# Substitutions in a minibinder against an Aneurinibacillus PilZ domain protein

The target was a PilZ domain protein from Aneurinibacillus.

Target sequence: MQYKRQEGFRLAFPDGLAGTFRILRLEEKNVNSREGDALIHDISPKGAKFSTALDLPLYRGELEVSLHFTLYHEPFDIRGILKWQQEKMGRQVYGMTFLADSYRESELLSELKEYHKEHRQGDK

Starting binder sequence: QNMTPEEAEKYLSQFNIEELLEAYAKGSKEMREHIKARVKKIDISIDPTIEAQFFIADVDKQQ

Predicted complex (target, then binder):
């Protein structure tokens, strides 16, 4: 019974973690956009939820983006596929699944756990 | 002015993407909402679609 444990760890950022994103590809077409601002709401070892002002065209096909953020001193720049989109308060919220070959999952997990340990919210 | 969505669509359907974005930068708050709706519907390649979203976000920040 390992599937749920791999998918279950998720670090939430109630005030959001500032980051950026870049659009890399729609279907077969490479897109080299500039960076957009992202507010990251949660991160797991395999994906993230973030918001932006941009209304990206997920209905046109598979959208690959890169997400850039720093938890400690080392930046992460992880590629992933946008899986869903929700409009909230005039902004767009996206769910993103990371592409395994773009990052080291064990490094991300280790940093998420250390961040959680040092930035506990509401547990006490 | 107070255009209906149908009146706005008819009016704006005559514009290409460059004209829509120029009108966005100069337009009233109401006209900007109509233009955003049109930009979502216009059938153009992905690069201009993405560039349009960035342009719109830039204008919104400055105004």
């Amino acid at each position: 019974m390992q599937y749920k444990r791999q998918e279950g760890f998720r670090l939430a950022f109630p005030d959001g973690l500032a980051g950026t994103f870049r659009i890399l590809r729609l279907e077969e077409k490479n897109v080299n956009s500039r960076e957009g601002d992202a507010l990251i709401h949660d991160i797991s070892p395999k994906g993230a939820k973030f918001s932006t002002a941009l209304d990206l065209p997920l209905y046109r096909g598979e959208l690959e983006v890169s997400l850039h953020f720093t938890l400690y001193h080392e930046p992460f720049d992880i590629r992933g596929i946008l899986k869903w989109q929700q409009e909230k308060m005039g902004r767009q919220v996206y769910g993103m699944t990371f592409l395994a070959d773009s990052y080291r999952e064990s490094e991300l997990l280790s940093e998420l756990k250390e961040y959680h340990k040092e930035h506990r919210q509401g547990d006490k | 002015q107070n255009m209906t969505p149908e009146e706005a669509e008819k009016y704006l359907s005559q514009f290409n993407i460059e004209e829509l974005l120029e009108a966005y930068a100069k337009g009233s708050k109401e006209m900007r909402e109509h233009i955003k709706a049109r930009v979502k519907k216009i059938d153009i390649s992905i690069d201009p679609t993405i560039e349009a979203q960035f342009f719109i976000a830039d204008v919104d920040k400055q105004q």

All structures and outcomes were computed predictions, with no laboratory measurement behind them.

## 1. S13A and T49I

The S13A/T49I variant was predicted to bind far worse than the running best, initially the starting binder. Binder S13, in helix 1, had no stable target contact, whereas T49, in helix 4, had hydrogen-bonded to target R60. Isoleucine lacks the necessary hydroxyl, but the variant could not be placed reliably on the target, and neither substitution was isolated.

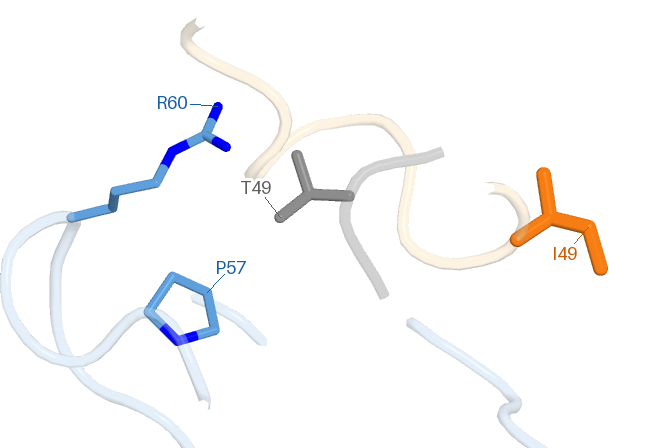
T49I overlaid on the earlier pose near target P57 and R60, with the old side chain gray, the new one orange and target residues blue. Only one of the repeated predictions is pictured each time, with dashes for its possible hydrogen bonds; a bond that most other predictions lack is treated as absent in the text.

## 2. K41R and T49V

With K41R and T49V, predicted binding was greatly diminished. Binder loop residue K41 had no consistent contact, and arginine preserved its charge. Valine kept threonine's shape without the hydroxyl that had bonded to target R60. No dependable pose emerged to show which change mattered.

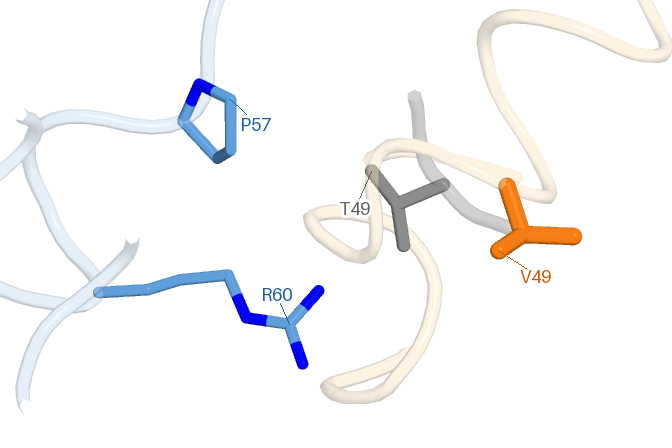
T49V overlaid on the earlier pose near target P57 and R60.

## 3. L21M and K41R

When L21M and K41R were introduced, modelled binding weakened sharply. Neither binder L21, in helix 2, nor K41 had engaged the target steadily, and the variant's placement was uncertain. The contacts did not explain this result.

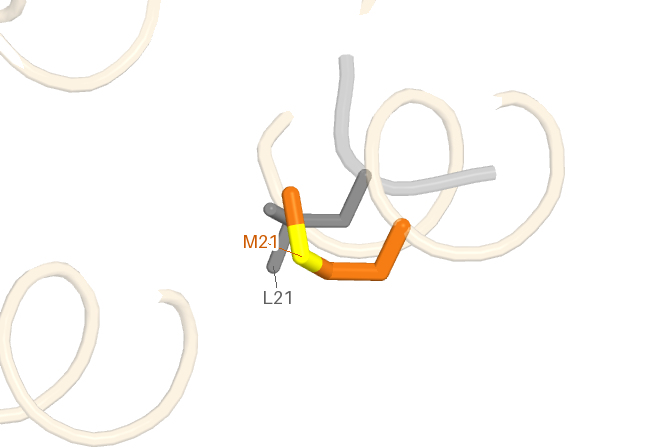
L21M, with no target residue close enough to be drawn.

## 4. F54I and D58K

The prediction for F54I with D58K was a large loss of binding, with no reliable pose. In binder helix 4, F54 had rested against target R34, E35, G36 and L54, while D58 formed a salt bridge with R34. Isoleucine removed the broad aromatic face, and lysine put a positive charge near that arginine. Either could have been costly.

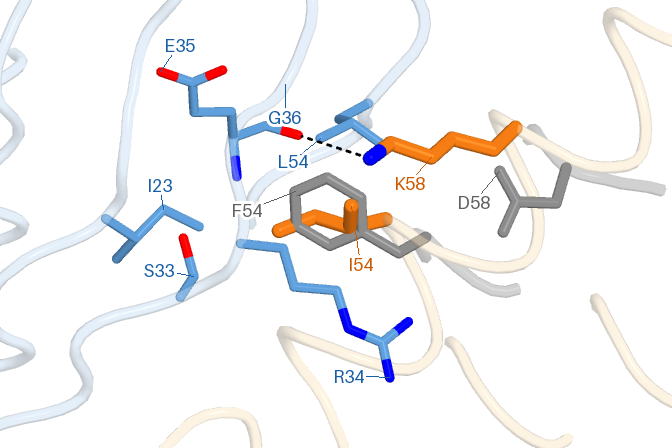
F54I and D58K with target I23, S33, R34, E35, G36 and L54.

## 5. K40Q and K61L

Computationally, the binder carrying K40Q and K61L bound much less favorably than the running best and had no well-defined pose. Binder K40, in helix 3, had formed a salt bridge with target D55, and K61, in helix 4, another with target D37. Both replacements were neutral, so losing charge complementarity was a plausible cause.

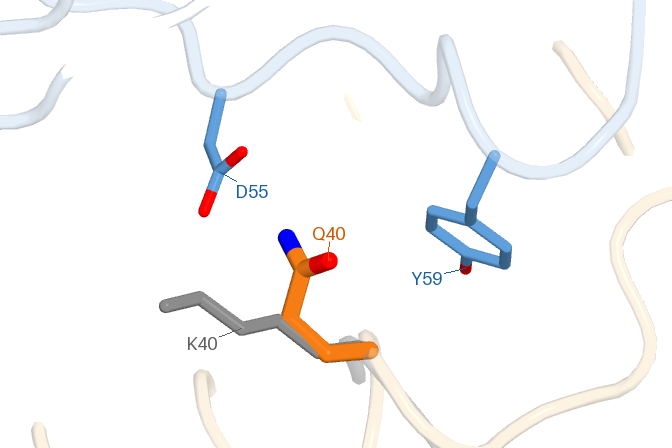
K40Q overlaid on the earlier pose near target D55 and Y59.

## 6. D43N and F54V

Together, D43N and F54V were a major setback for predicted binding, leaving the pose unresolved. Binder loop residue D43 had no persistent target contact. Suspicion therefore fell on valine, probably too short to cover the target surface from R34 to G36 as phenylalanine had.

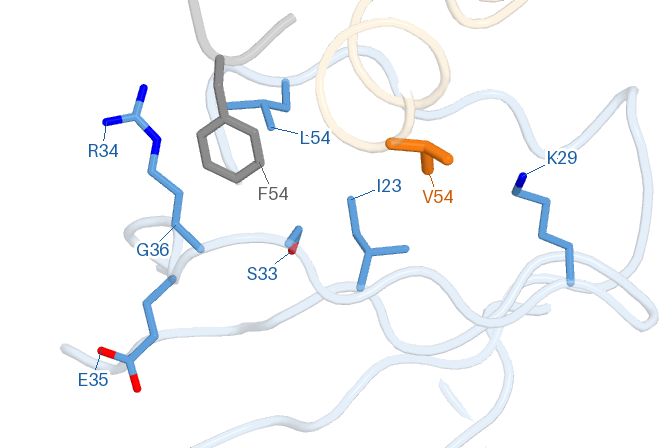
F54V overlaid on the earlier pose near target R34, E35, G36 and L54.

## 7. K40G and F54W

The K40G/F54W variant looked like a far worse binder in the prediction, which gave no trustworthy pose. Glycine removed the side chain that had packed and paired with target D55, and may have loosened binder helix 3. Tryptophan remained aromatic but may have been too bulky beside target R34 and L54.

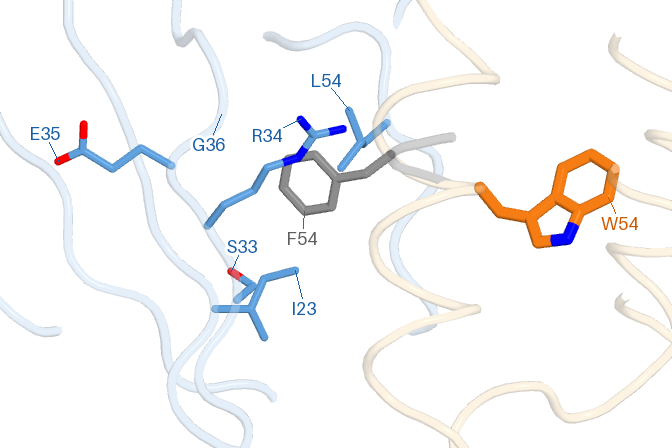
F54W overlaid on the earlier pose near target R34, E35, G36 and L54.

## 8. K40M and I46R

In the presence of K40M and I46R, computed binding fell steeply and placement became uncertain. Methionine approximated lysine's length but could not form its salt bridge with target D55. Binder I46, in helix 4, had nestled among target L26, K29, V31 and P57. That largely nonpolar patch, which included a lysine, probably suited arginine poorly.

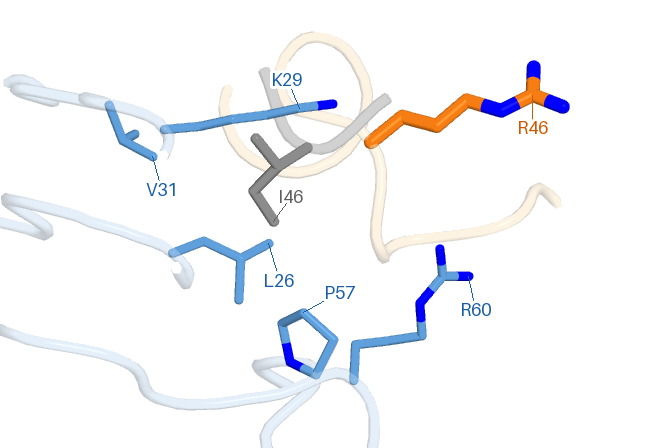
I46R with target L26, K29, V31, P57 and R60.

## 9. K41R and P48N

When K41R and P48N were introduced, predicted binding improved, and this design became the running best. Binder R41 grazed target Y59, where lysine had no stable contact. N48, like the proline before it, stayed off the interface, and binder I50 lost its packing against target P57.

These contacts hardly explained the gain. Because K41R had also appeared in two much poorer designs, replacing proline in helix 4 may have mattered, although P48N was not tested alone.

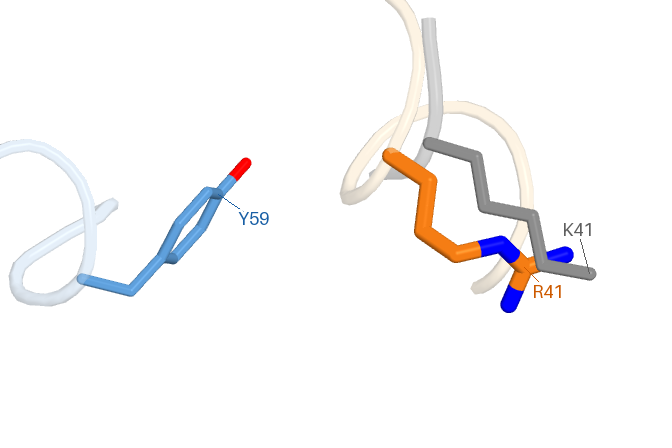
K41R beside target Y59.

## 10. D47E and F54A

D47E with F54A was predicted to cause a large loss of binding, and no credible pose resulted. In the running best, binder D47 only brushed target V31 and N32, and glutamate retained its charge. Alanine, however, removed the ring that lay against target R34, E35, G36 and L54, making F54A the likelier cause.

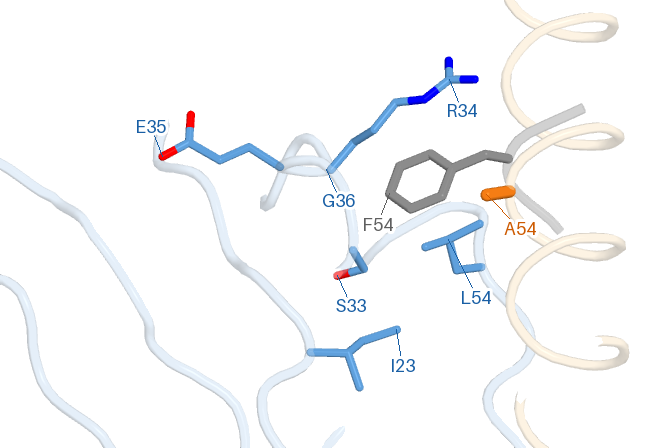
F54A with target R34, E35, G36 and L54.

## 11. A57F and D58E

The binder carrying A57F and D58E compared very unfavorably with the running best in modelled binding, and its pose was undetermined. Binder A57, in helix 4, had lightly touched target A53 and L54, where a phenyl ring may not have fitted. Glutamate kept the charge of D58, but its extra length could have misaligned the salt bridge with target R34.

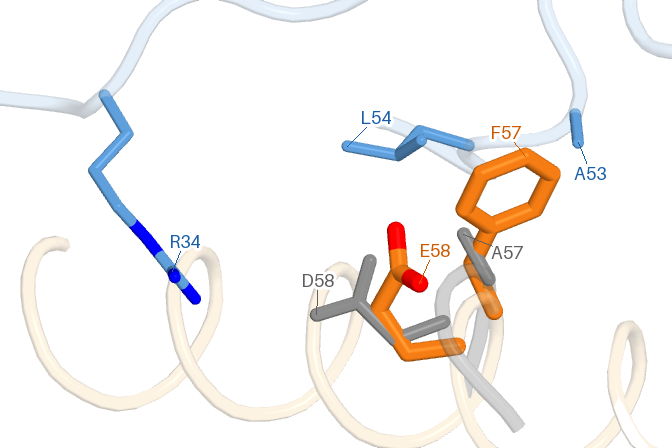
A57F and D58E with target R34, A53 and L54.

## 12. S28D and T49V

S28D with T49V was a setback for predicted binding. Binder loop position 28 had no stable target contact before or after. V49 kept the packing against target P57 that threonine made in the running best, but lost the hydrogen bond to R60. Either that loss or an indirect effect of the new aspartate could have contributed.

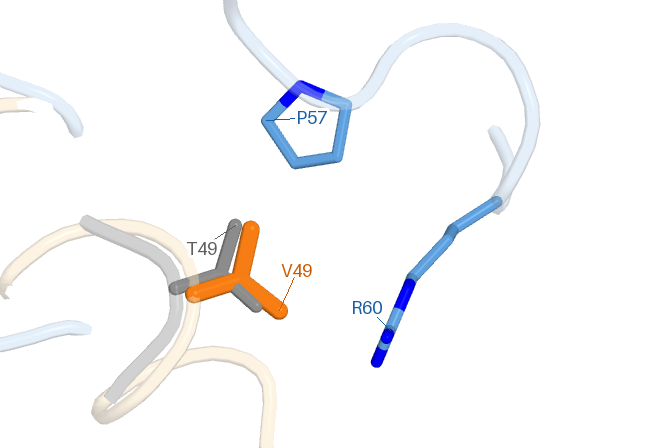
T49V with target P57 and R60.

## 13. I42P and T49V

The I42P/T49V variant was predicted to be a better binder and became the running best, retaining K41R and P48N. V49 again packed against target P57 without bonding to R60, so that hydrogen bond was dispensable here. Binder P42 lightly touched target R60, where isoleucine had no consistent contact.

Packing also shifted elsewhere. Binder K40 gained target Y59, I50 regained P57, and F54 exchanged G36 for S33, while binder I46 lost V31 and P57. Since T49V had accompanied losses earlier, proline may have helped by restraining the loop before helix 4, though it was not tested alone.

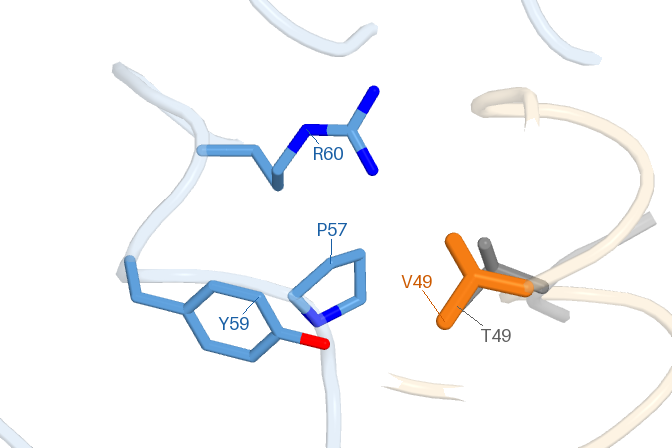
T49V with target P57, Y59 and R60.

## 14. R41L and F54D

With R41L and F54D, expected binding was severely diminished, and no reliable pose was found. Binder R41 had only skimmed target R60, whereas F54 had covered target S33, R34, E35 and L54. A small, charged aspartate probably could not replace that packing and may have been repelled by E35.

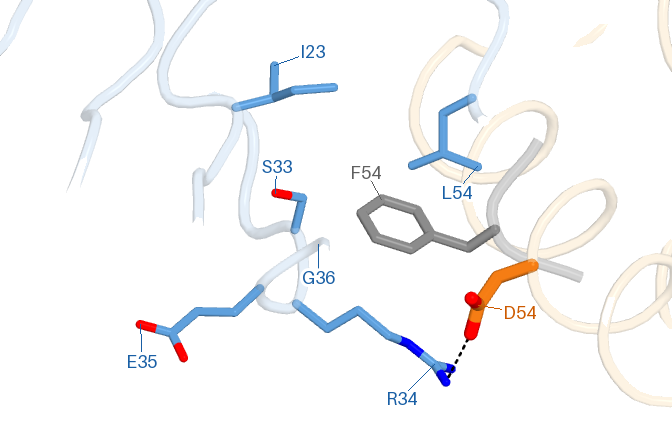
F54D with target S33, R34, E35 and L54.

## 15. K40L and F54Y

When K40L and F54Y were introduced, predicted binding weakened greatly. Binder L40 still touched target D55 but lost the salt bridge and the packing against Y59. Y54 kept the ring's contacts, added target G36 and hydrogen-bonded to R34.

Elsewhere, binder R41 gained a backbone hydrogen bond to target R60 and I46 regained P57, while binder I50 and A57 lost target P57 and L54, respectively. The new bonds apparently did not offset the losses, among which the salt bridge was a plausible culprit.

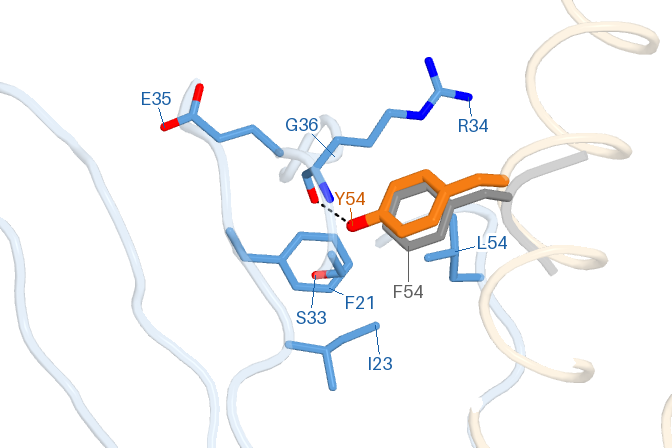
F54Y with target S33, R34, E35, G36 and L54.

## 16. K40S and F54L

The prediction for K40S with F54L was a loss of binding. Binder S40 gave up target D55 and only grazed Y59. The new leucine still met target R34 and L54, but not S33 or E35, suggesting that it replaced only part of the ring.

Binder R41 and P42 gained backbone hydrogen bonds to target R60, and I46 regained V31. However, binder I50 lost target V31 and P57, and A57 lost target L54.

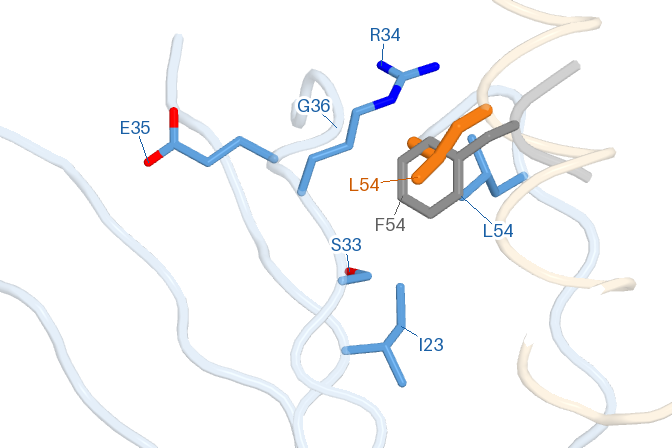
F54L with target S33, R34, E35 and L54.

## 17. L12F and A25S

Computationally, the binder carrying L12F and A25S bound comparably to the running best, which was retained. These positions, in binder helices 1 and 2, had no stable target contact before or after, consistent with the neutral outcome.

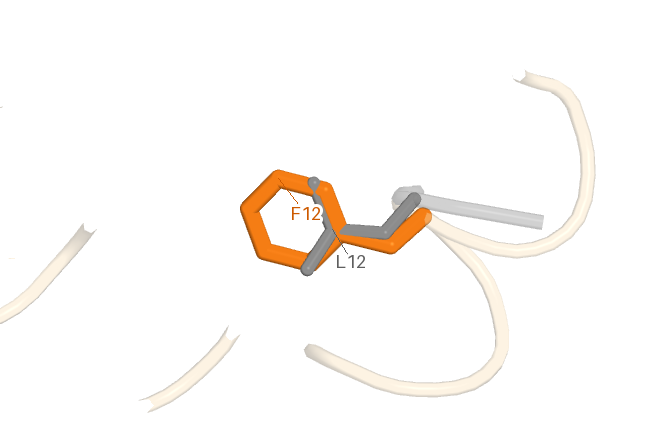
L12F, with no target residue near enough to be drawn.

## 18. P42W and F54A

P42W with F54A was a severe setback for predicted binding, and the variant could not be positioned reliably. Tryptophan replaced the binder's rigid loop proline near target R60, while alanine removed the ring from target S33, R34, E35 and L54. The result matched the earlier design containing F54A, so the contribution of P42W remained unclear.

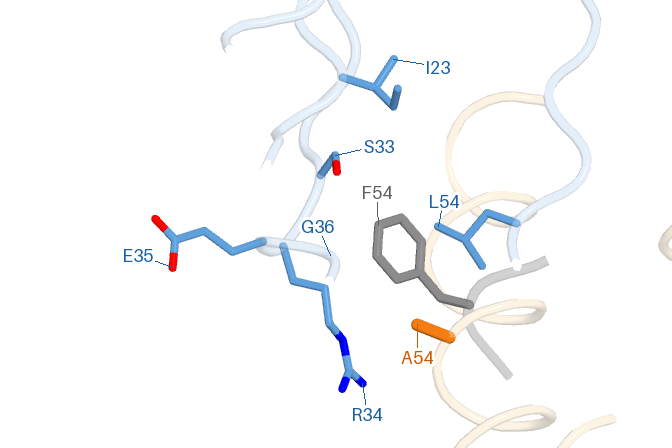
F54A with target S33, R34, E35 and L54.

## 19. I50V and F55E

The I50V/F55E variant was predicted to bind far worse and had no dependable pose. In binder helix 4, I50 had packed against target I23, V31 and P57, a nonpolar patch that the shorter valine may have underfilled. Binder F55 had only brushed target R34, but exchanging its ring for a charge could have disturbed the binder's own packing.

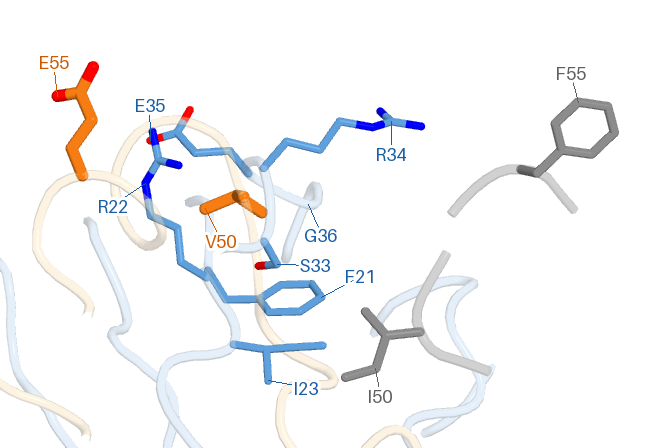
I50V and F55E overlaid on the earlier pose near target I23, S33, R34, E35 and G36.

## The best design and the target's preferences

Design 13 was the best overall, carrying K41R, I42P, P48N and T49V. It was predicted to bind far better than the starting binder, with a confidently modelled interface.

Final binder sequence: QNMTPEEAEKYLSQFNIEELLEAYAKGSKEMREHIKARVKRPDISIDNVIEAQFFIADVDKQQ

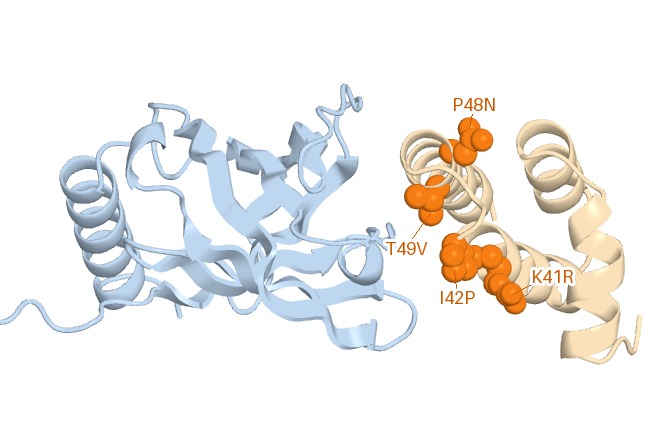
The final complex, with the target pale blue, the binder pale orange and side chains that differ from the start shown as orange spheres.

The predictions favored a nonpolar face on binder helix 4. I46 met target L26 and K29, V49 met P57, and I50 met I23, V31 and P57. Binder F54 covered target S33, R34, E35 and L54, while the small A57 also packed against target L54.

Complementary charges surrounded this face: binder K40, D47, D58 and K61 paired with target D55, K29, R34 and D37, respectively. Binder Q53 also packed against target D55, and the I44 backbone hydrogen-bonded to target R60.

Because substitutions came in pairs, individual effects remained inferences. The predictions favored keeping phenylalanine at binder position 54 and lysine at 40, since every design replacing either fared worse, and retaining the R41/N48 and P42/V49 pairs. They also argued against charge at binder position 46, a shorter side chain at 50, bulk at 57 and disruption of the salt bridges at 58 and 61.